The target is the head-tail adaptor protein from Weissella, or possibly one domain of it.

Target sequence: MRYNQRAKIVTRTYDVVDPDNDYEESISDWLPARITGVSIAMSMQIFGKANSTASAVHFKGNIYGIEGVIVDGIKRKPQAIFRARKNTIVIVSEA

Starting nanobody, numbered sequentially along the chain: QVQLQESGGGLVQAGESLRLSCAASGGSGFLVRMGWFRQAPGKEREFVASINLLEDTTYAMDFVKGRFTISRDNSKNTLYLQMNSLKPEDTAVYYCAAGNEVDPTTDPSDYDYWGQGTQVTVSS

Computed backbone of the complex, before any changes:
């Protein structure tokens, strides 16, 4: 498979010094990514329905703490995250 | 834990067909890849075919292409292997396996869950 696209990862960190702000976002540098569709069967399992706007964003390696993925300048919320031995896959949909 | 249970093995004559089934149960996570391996006496476990459940794509070894078809039931977590035109060299214990690798893989170490196996015996 080719990882010729790019995406960023958003993680959440909590700022224990500021009690009025219980988190802040941390945005990664550009990461190599592969973006694919999602099968109807998998979409039914994740969303309870077929979802033609669903995409799988594949990243190399194991990536933890993912709260968002930025693709084409748009931050999307993870709907599911799969961690394989060599890849991390984040399922997203359009807002 | 995901549990895999094979069925459908047996004794058949060369040229006949069998359909193996693998039921997946007990897990709370999603499986990304399911597949079939086989092991003949005195040999290492050998990859046969797999399906990527995320993309609904299949991958099979050349020695089974045109004879074996891997499929799944969309309403159940059940994997099938339709084996046609069976040959004596297809005699083996067939194992169902599952894991989270998206890329096609023939390496048993890339599969996290295994069934107990079902015996397929093809007489000449």
């Amino acid at each position: 498979m080719r990882y010729n696209q790019r995406a960023k990862i958003v993680t959440r960190t909590y700022d224990v010094v500021d009690p009025d702000n219980d988190y802040e976002e941390s945005i990664s540098d550009w990461l190599p990514a592969r973006i694919t569709g999602v099968s109807i069967a998998m979409s039914m399992q994740i969303f309870g329905k077929a979802n033609s706007t669903a995409s799988a964003v594949h990243f190399k390696g194991n990536i933890y703490g993912i709260e968002g993925v930025i693709v084409d300048g748009i931050k999307r919320k993870p709907q599911a995250i799969f961690r394989a031995r060599k890849n991390t896959i984040v399922i997203v949909s359009e807002a | 834990q995901v549990q895999l249970q094979e069925s459908g093995g047996g004794l058949v004559q060369a040229g006949e067909s069998l359909r193996l089934s693998c039921a997946a149960s007990g897990g709370s996570g999603f499986l990304v890849r399911m597949g079939w391996f086989r092991q003949a006496p005195g040999k290492e476990r050998e990859f046969v075919a797999s399906i990527n459940l995320l993309e609904d794509t299949t991958y099979a070894m050349d020695f089974v292409k045109g004879r074996f078809t891997i499929s799944r039931d969309n309403s159940k977590n059940t994997l099938y292997l339709q084996m046609n035109s069976l040959k004596p060299e297809d005699t083996a214990v067939y194992y169902c396996a599952a894991g989270n690798e998206v890329d096609p893989t023939t390496d048993p170490s890339d599969y996290d869950y295994w069934g107990q196996g079902t015996q397929v015996t093809v007489s000449s």

All structures and binding effects described here were predicted by computation, not measured.

## Mutant 1: F30Y+E101R

In the F30Y+E101R mutant, predicted recognition of the target was poorer than in the starting design. The substitutions added a hydroxyl in CDR1 and reversed a charge in CDR3. Neither binder could be placed reliably on the target, so contacts offered no explanation.

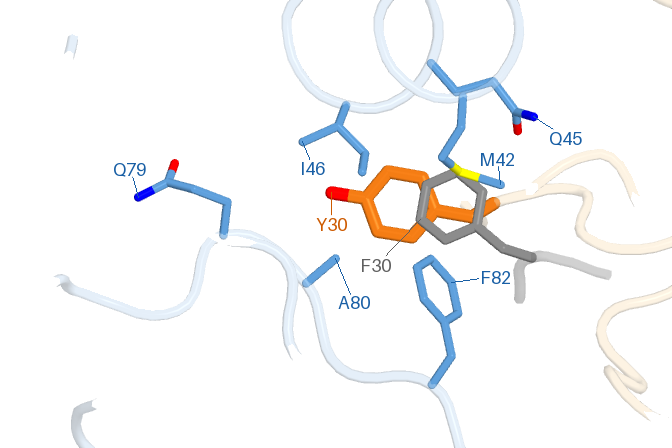
F30Y near target M42, Q45, I46 and F82, with the old side chain gray, the new one orange and target residues blue. These views use one predicted model apiece and draw its polar contacts as dashes; the text goes by what most predictions agree on, which may be fewer bonds.

## Mutant 2: Y111F+D112N

Predicted binding after Y111F+D112N remained comparable. These CDR3 substitutions removed a hydroxyl and a negative charge, and neither new residue touched the target consistently. The starting sequence remained the best design so far.

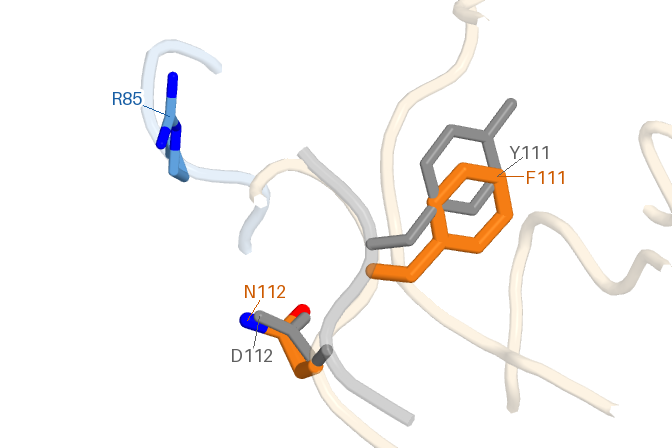
Y111F+D112N with target R85.

## Mutant 3: G99S

Binding after G99S was computed to be much stronger. Residue 99, in CDR3, made no lasting target contact as serine, yet the binder now had a credible pose. Serine allows fewer backbone conformations than glycine, so it may have helped indirectly by steadying the loop. G99S was carried forward.

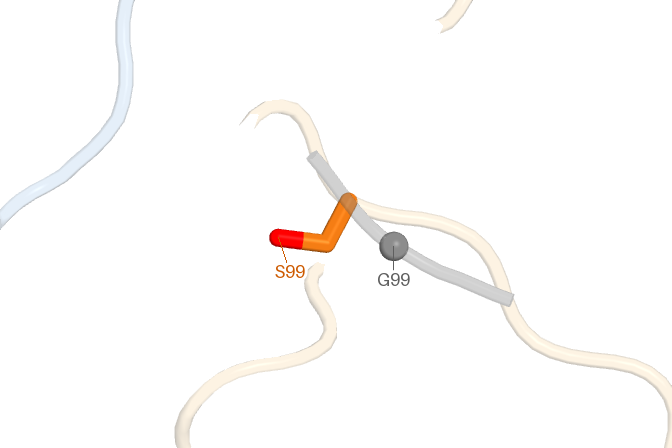
G99S, with no target residue close enough to be drawn.

## Mutant 4: L54F

Given L54F, modelled binding dropped sharply. In CDR2, L54 had nestled among target V38, M42, A56 and I89, while its backbone hydrogen-bonded to both the backbone and side chain of target S39. With phenylalanine the pose became uncertain, suggesting that this largely nonpolar pocket suited a branched aliphatic side chain better than a bulky ring.

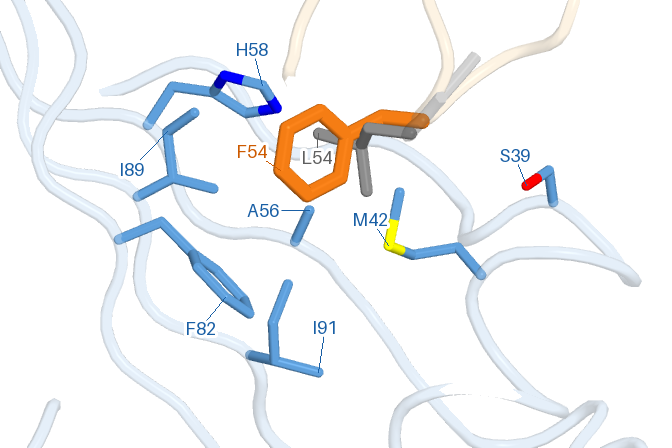
L54F among target S39, M42, A56 and I89.

## Mutant 5: N100S+D103E

After N100S+D103E, the binder was expected to bind far more loosely. In CDR3, N100 had rested against target F82 and made a backbone hydrogen bond to target N87, while D103 only grazed target R2 and N87. Shortening the first side chain and lengthening the second left no dependable pose, and their effects could not be separated.

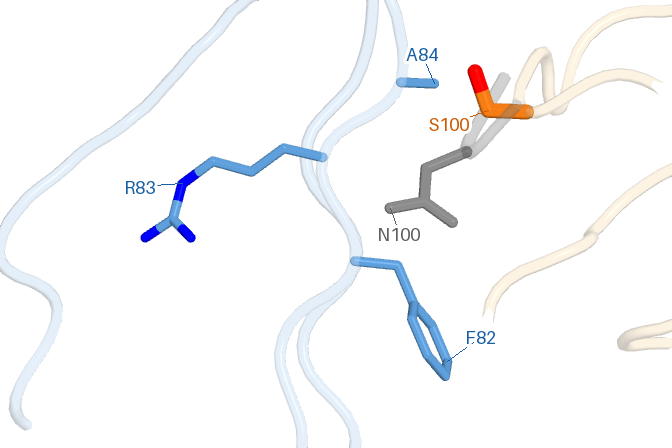
N100S beside target F82, R83 and A84.

## Mutant 6: F30M+V102Y

With F30M+V102Y present, the binder's predicted hold tightened. In CDR1, M30 lay against target Q45, I46 and F82, as F30 had. In CDR3, Y102 kept the valine's packing with target H58 and I89 and its backbone hydrogen bond to target N87, though it no longer packed against N87. Binder E55 lost a salt bridge to target R34.

A flexible methionine or a broader ring may have fitted these surfaces better, but neither could be credited alone. Both substitutions were kept.

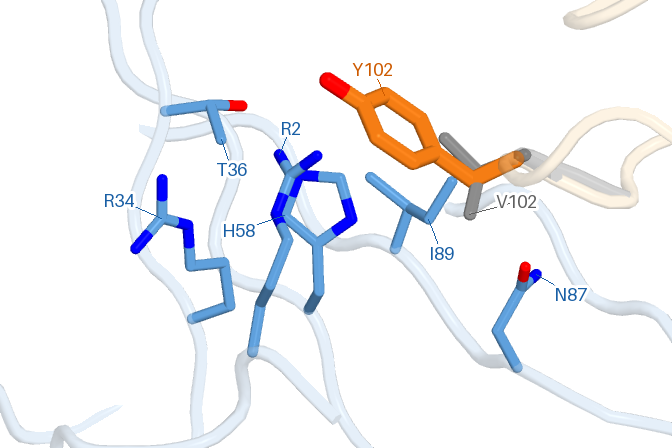
V102Y near target R34, H58, N87 and I89.

## Mutant 7: N100Y

In the N100Y mutant, predicted recognition was much poorer than in the best design so far. Tyrosine retained the asparagine's contact with target F82 and backbone hydrogen bond to target N87, and also reached target R83. The contacts thus did not explain the decline, although the large ring may have strained the loop.

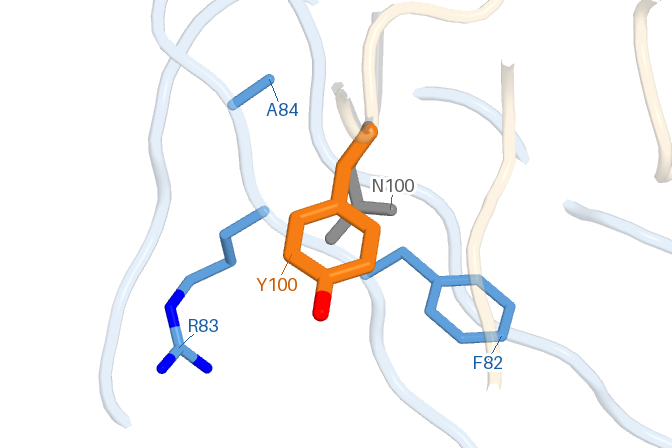
N100Y beside target F82, R83 and A84.

## Mutant 8: E101K

Computed binding after E101K deteriorated greatly. Binder E101 had lain against target A84 and K86, its side chain hydrogen-bonding to the backbone of target R85 and K86. A carboxylate is well suited to accepting bonds from backbone NH groups in such a basic loop. Lysine cannot accept them and brings a like charge, which probably explained why the mutant had no reliable pose.

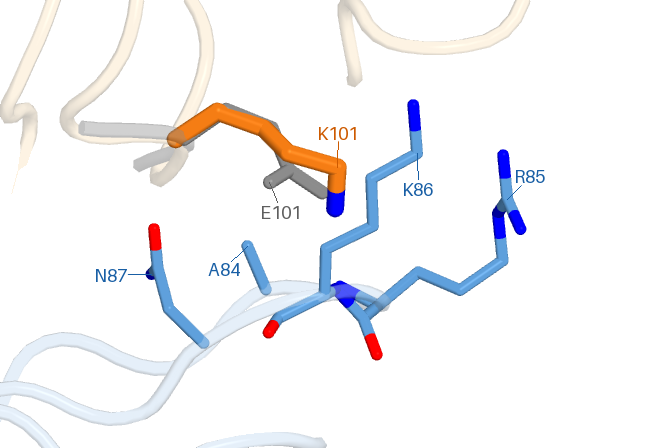
E101K laid onto the earlier design's pose, with target A84, R85, K86 and N87.

## Mutant 9: L53Y

Binding after L53Y was predicted to be much weaker. In CDR2, L53 had engaged the target only through a backbone hydrogen bond to target S39. Tyrosine could in principle make the same bond, so the contacts did not account for the uncertain pose that resulted.

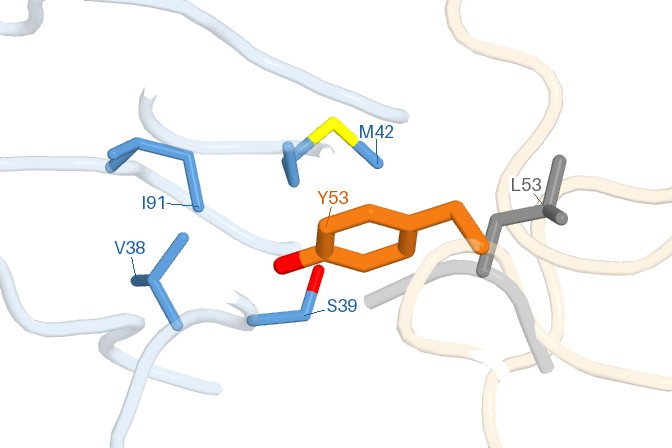
L53Y laid onto the earlier design's pose, near target V38, S39, M42 and I91.

## Mutant 10: L53P

Given L53P, modelled binding fell steeply. The leucine's backbone bond to target S39 again gave way to an unresolved pose. Proline restricts the backbone and lacks an amide hydrogen, but tyrosine had also fared badly. Leucine itself may therefore have helped shape CDR2.

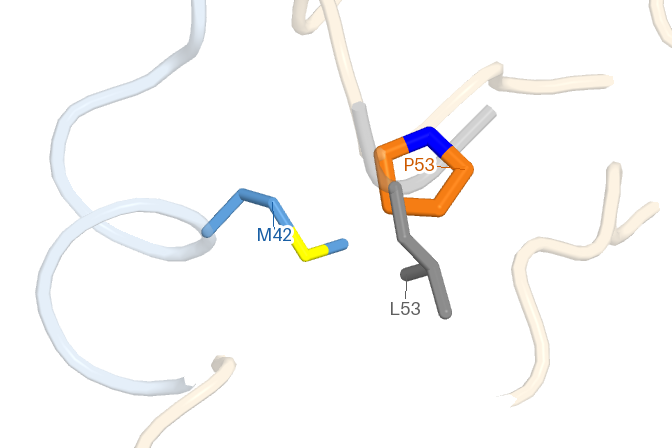
L53P near target M42.

## Mutant 11: L31Y

After L31Y, the binder was expected to bind more tightly. Like the leucine, this CDR1 tyrosine only brushed target M42 and F82. Binder L54 lost its hydrogen bond to the side chain of target S39 but kept the one between backbones. The contacts did not explain the gain, which may have arisen within the loop. L31Y was carried forward.

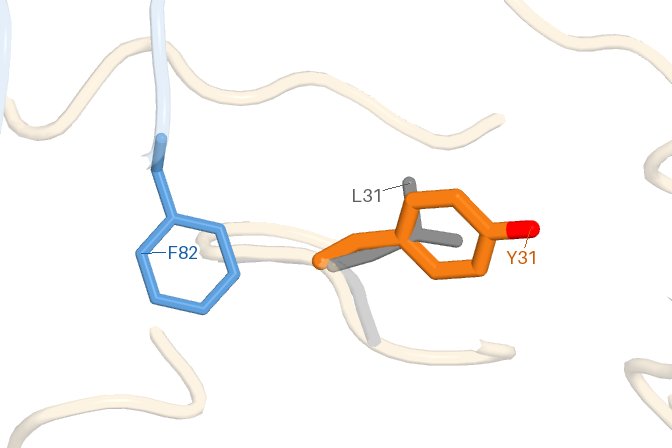
L31Y near target F82.

## Mutant 12: L53E+Y102Q

With L53E+Y102Q present, the predicted hold loosened considerably. Binder E53 preserved the backbone bond to target S39. Like the tyrosine before it, binder Q102 touched target M1, H58 and I89 and bonded through its backbone to target N87. Binder E55 regained its salt bridge to target R34, while binder D103 lost its packing with target M1.

The substituted positions thus kept their partners. Placing more polar side chains at either may have been costly, but the pair did not reveal which.

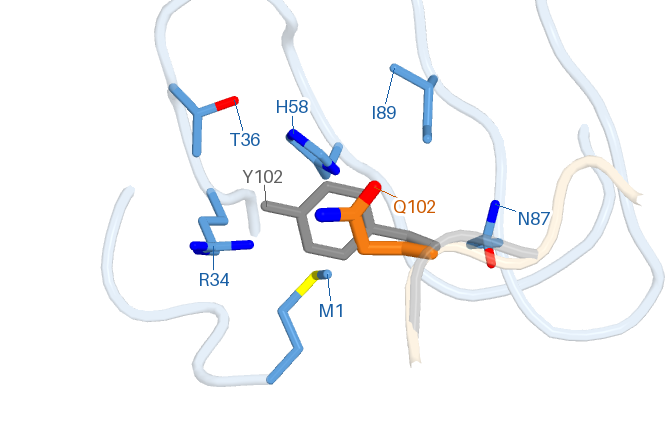
Y102Q among target M1, H58, N87 and I89.

## Mutant 13: N100Q

In the N100Q mutant, computed recognition was far poorer than in the best design so far. Glutamine, just one methylene longer, only skimmed target F82 and R83 and lost the backbone bond to target N87. The binder shifted, and its M30 left target Q45, I46 and F82. An amide alone was apparently not enough, and the exact dimensions of asparagine seemed to matter.

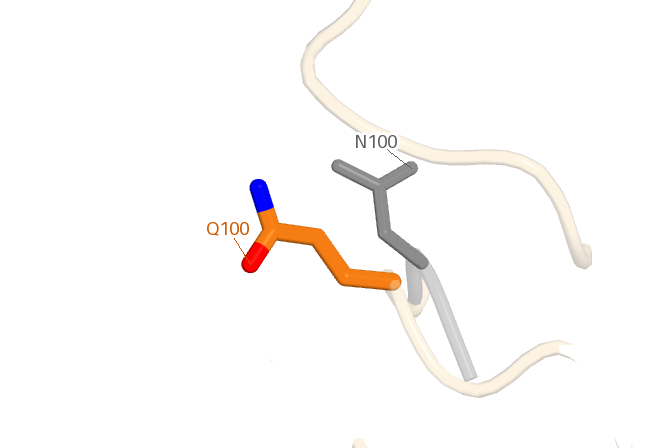
N100Q with the old binder laid onto the new pose and no target residue close enough to be drawn.

## Mutant 14: L53F+E101L

Predicted binding after L53F+E101L deteriorated sharply. Binder F53 kept the backbone bond to target S39. Binder L101 touched target R83 and A84 but could not reproduce the glutamate's hydrogen bonds to the backbone of target R85 and K86.

The pose moved, and binder M30 lost its packing, while binder S28 gained hydrogen bonds to target Q45 and I46, and binder G29 to Q45. Losing the carboxylate was a plausible cause, as with E101K, although L53F may have contributed.

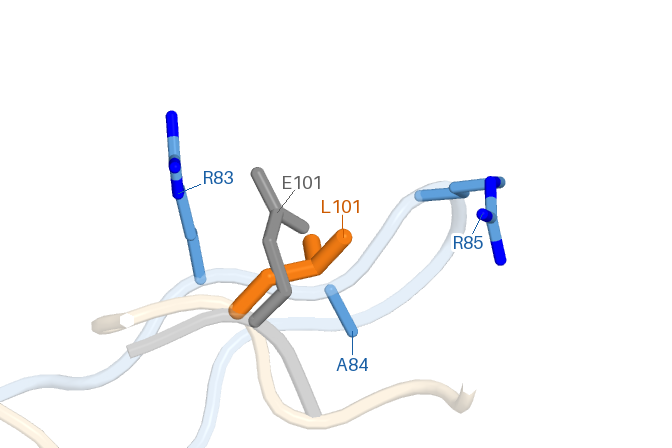
E101L near target R83, A84 and R85, with the old binder laid onto the new pose.

## Mutant 15: M30F+L54D

Binding after M30F+L54D was modelled as much weaker. Binder M30 had covered target Q45, I46 and F82, and binder L54 had filled the pocket of target V38, M42, A56 and I89. The mutant could not be positioned with confidence. Phenylalanine at 30 had supported a pose earlier, so the likelier cause was aspartate, whose charge is costly to bury among nonpolar groups.

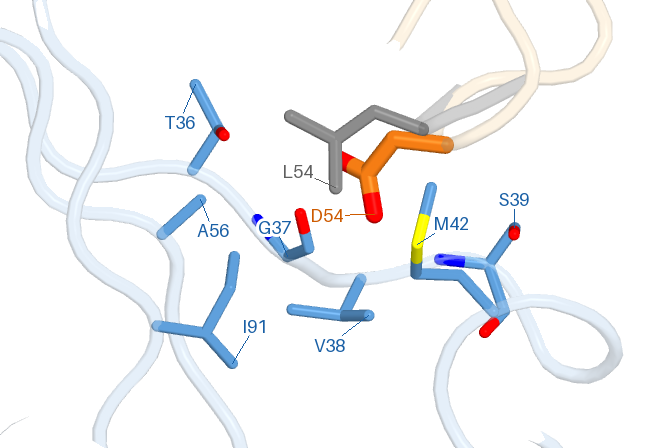
L54D laid onto the earlier design's pose, among target V38, S39, M42 and A56.

## Mutant 16: N100I+Y102S

Given N100I+Y102S, computed binding dropped heavily. Binder I100 touched target A84 instead of F82. Binder S102 hydrogen-bonded to target H58 and still met target I89, but lost target M1. Both backbone bonds to target N87 disappeared, as did the packing of binder M30 with target Q45 and I46 and of binder V32 with target I89.

Binder E55 and D112 gained salt bridges to target R34 and R85, respectively, and binder D110 gained a backbone bond to R85. These polar additions apparently could not replace the lost contacts.

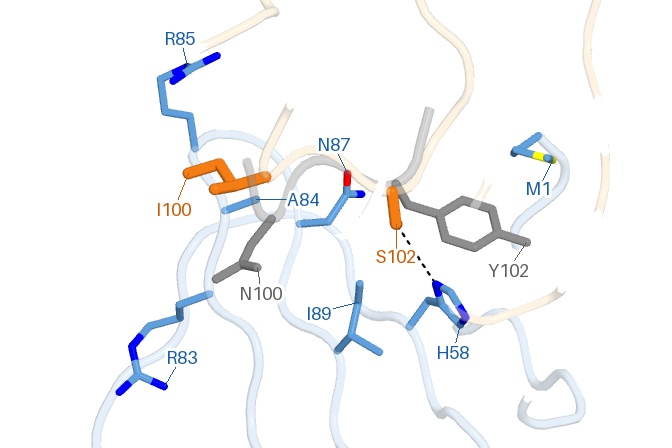
N100I+Y102S with target M1, H58, A84, N87 and I89.

## What the predictions favored

The best design overall was mutant 11, carrying F30M+L31Y+G99S+V102Y. It had a confidently modelled interface and far better predicted binding than the starting nanobody.

Final sequence: QVQLQESGGGLVQAGESLRLSCAASGGSGMYVRMGWFRQAPGKEREFVASINLLEDTTYAMDFVKGRFTISRDNSKNTLYLQMNSLKPEDTAVYYCAASNEYDPTTDPSDYDYWGQGTQVTVSS

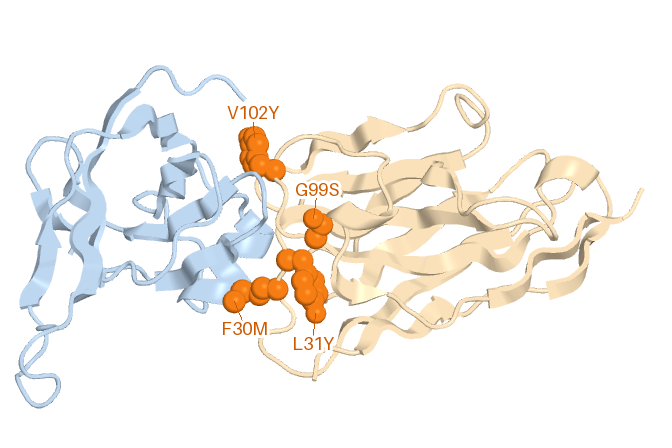
The whole final complex, with the target pale blue, the binder pale orange and side chains that differ from the start as orange spheres.

The predictions favored nonpolar side chains over the target's hydrophobic surface: binder L54 in the pocket of target V38, M42, A56 and I89, binder M30 against target Q45, I46 and F82, and binder V32 against target F82 and I89. Binder Y102 laid an aromatic ring against target M1, H58 and I89, although its benefit was seen only together with M30.

Backbone hydrogen bonds tied binder L53 and L54 to target S39, and binder N100 and Y102 to target N87. The target's basic R85 and K86 were met by acidic side chains, with binder E101 bonding to their backbone and binder D110 forming salt bridges. Binder D103 bonded to target M1, while framework N74 and N77 met target A41 and Q45. Binder S99 and Y31 were favored despite little or no direct contact.

The predictions disfavored a ring, and probably a charge, at binder position 54, as well as a positive charge at 101 and every tested mutant that replaced L53 or N100. New salt bridges or hydrogen bonds were no sign of improvement when existing packing was lost.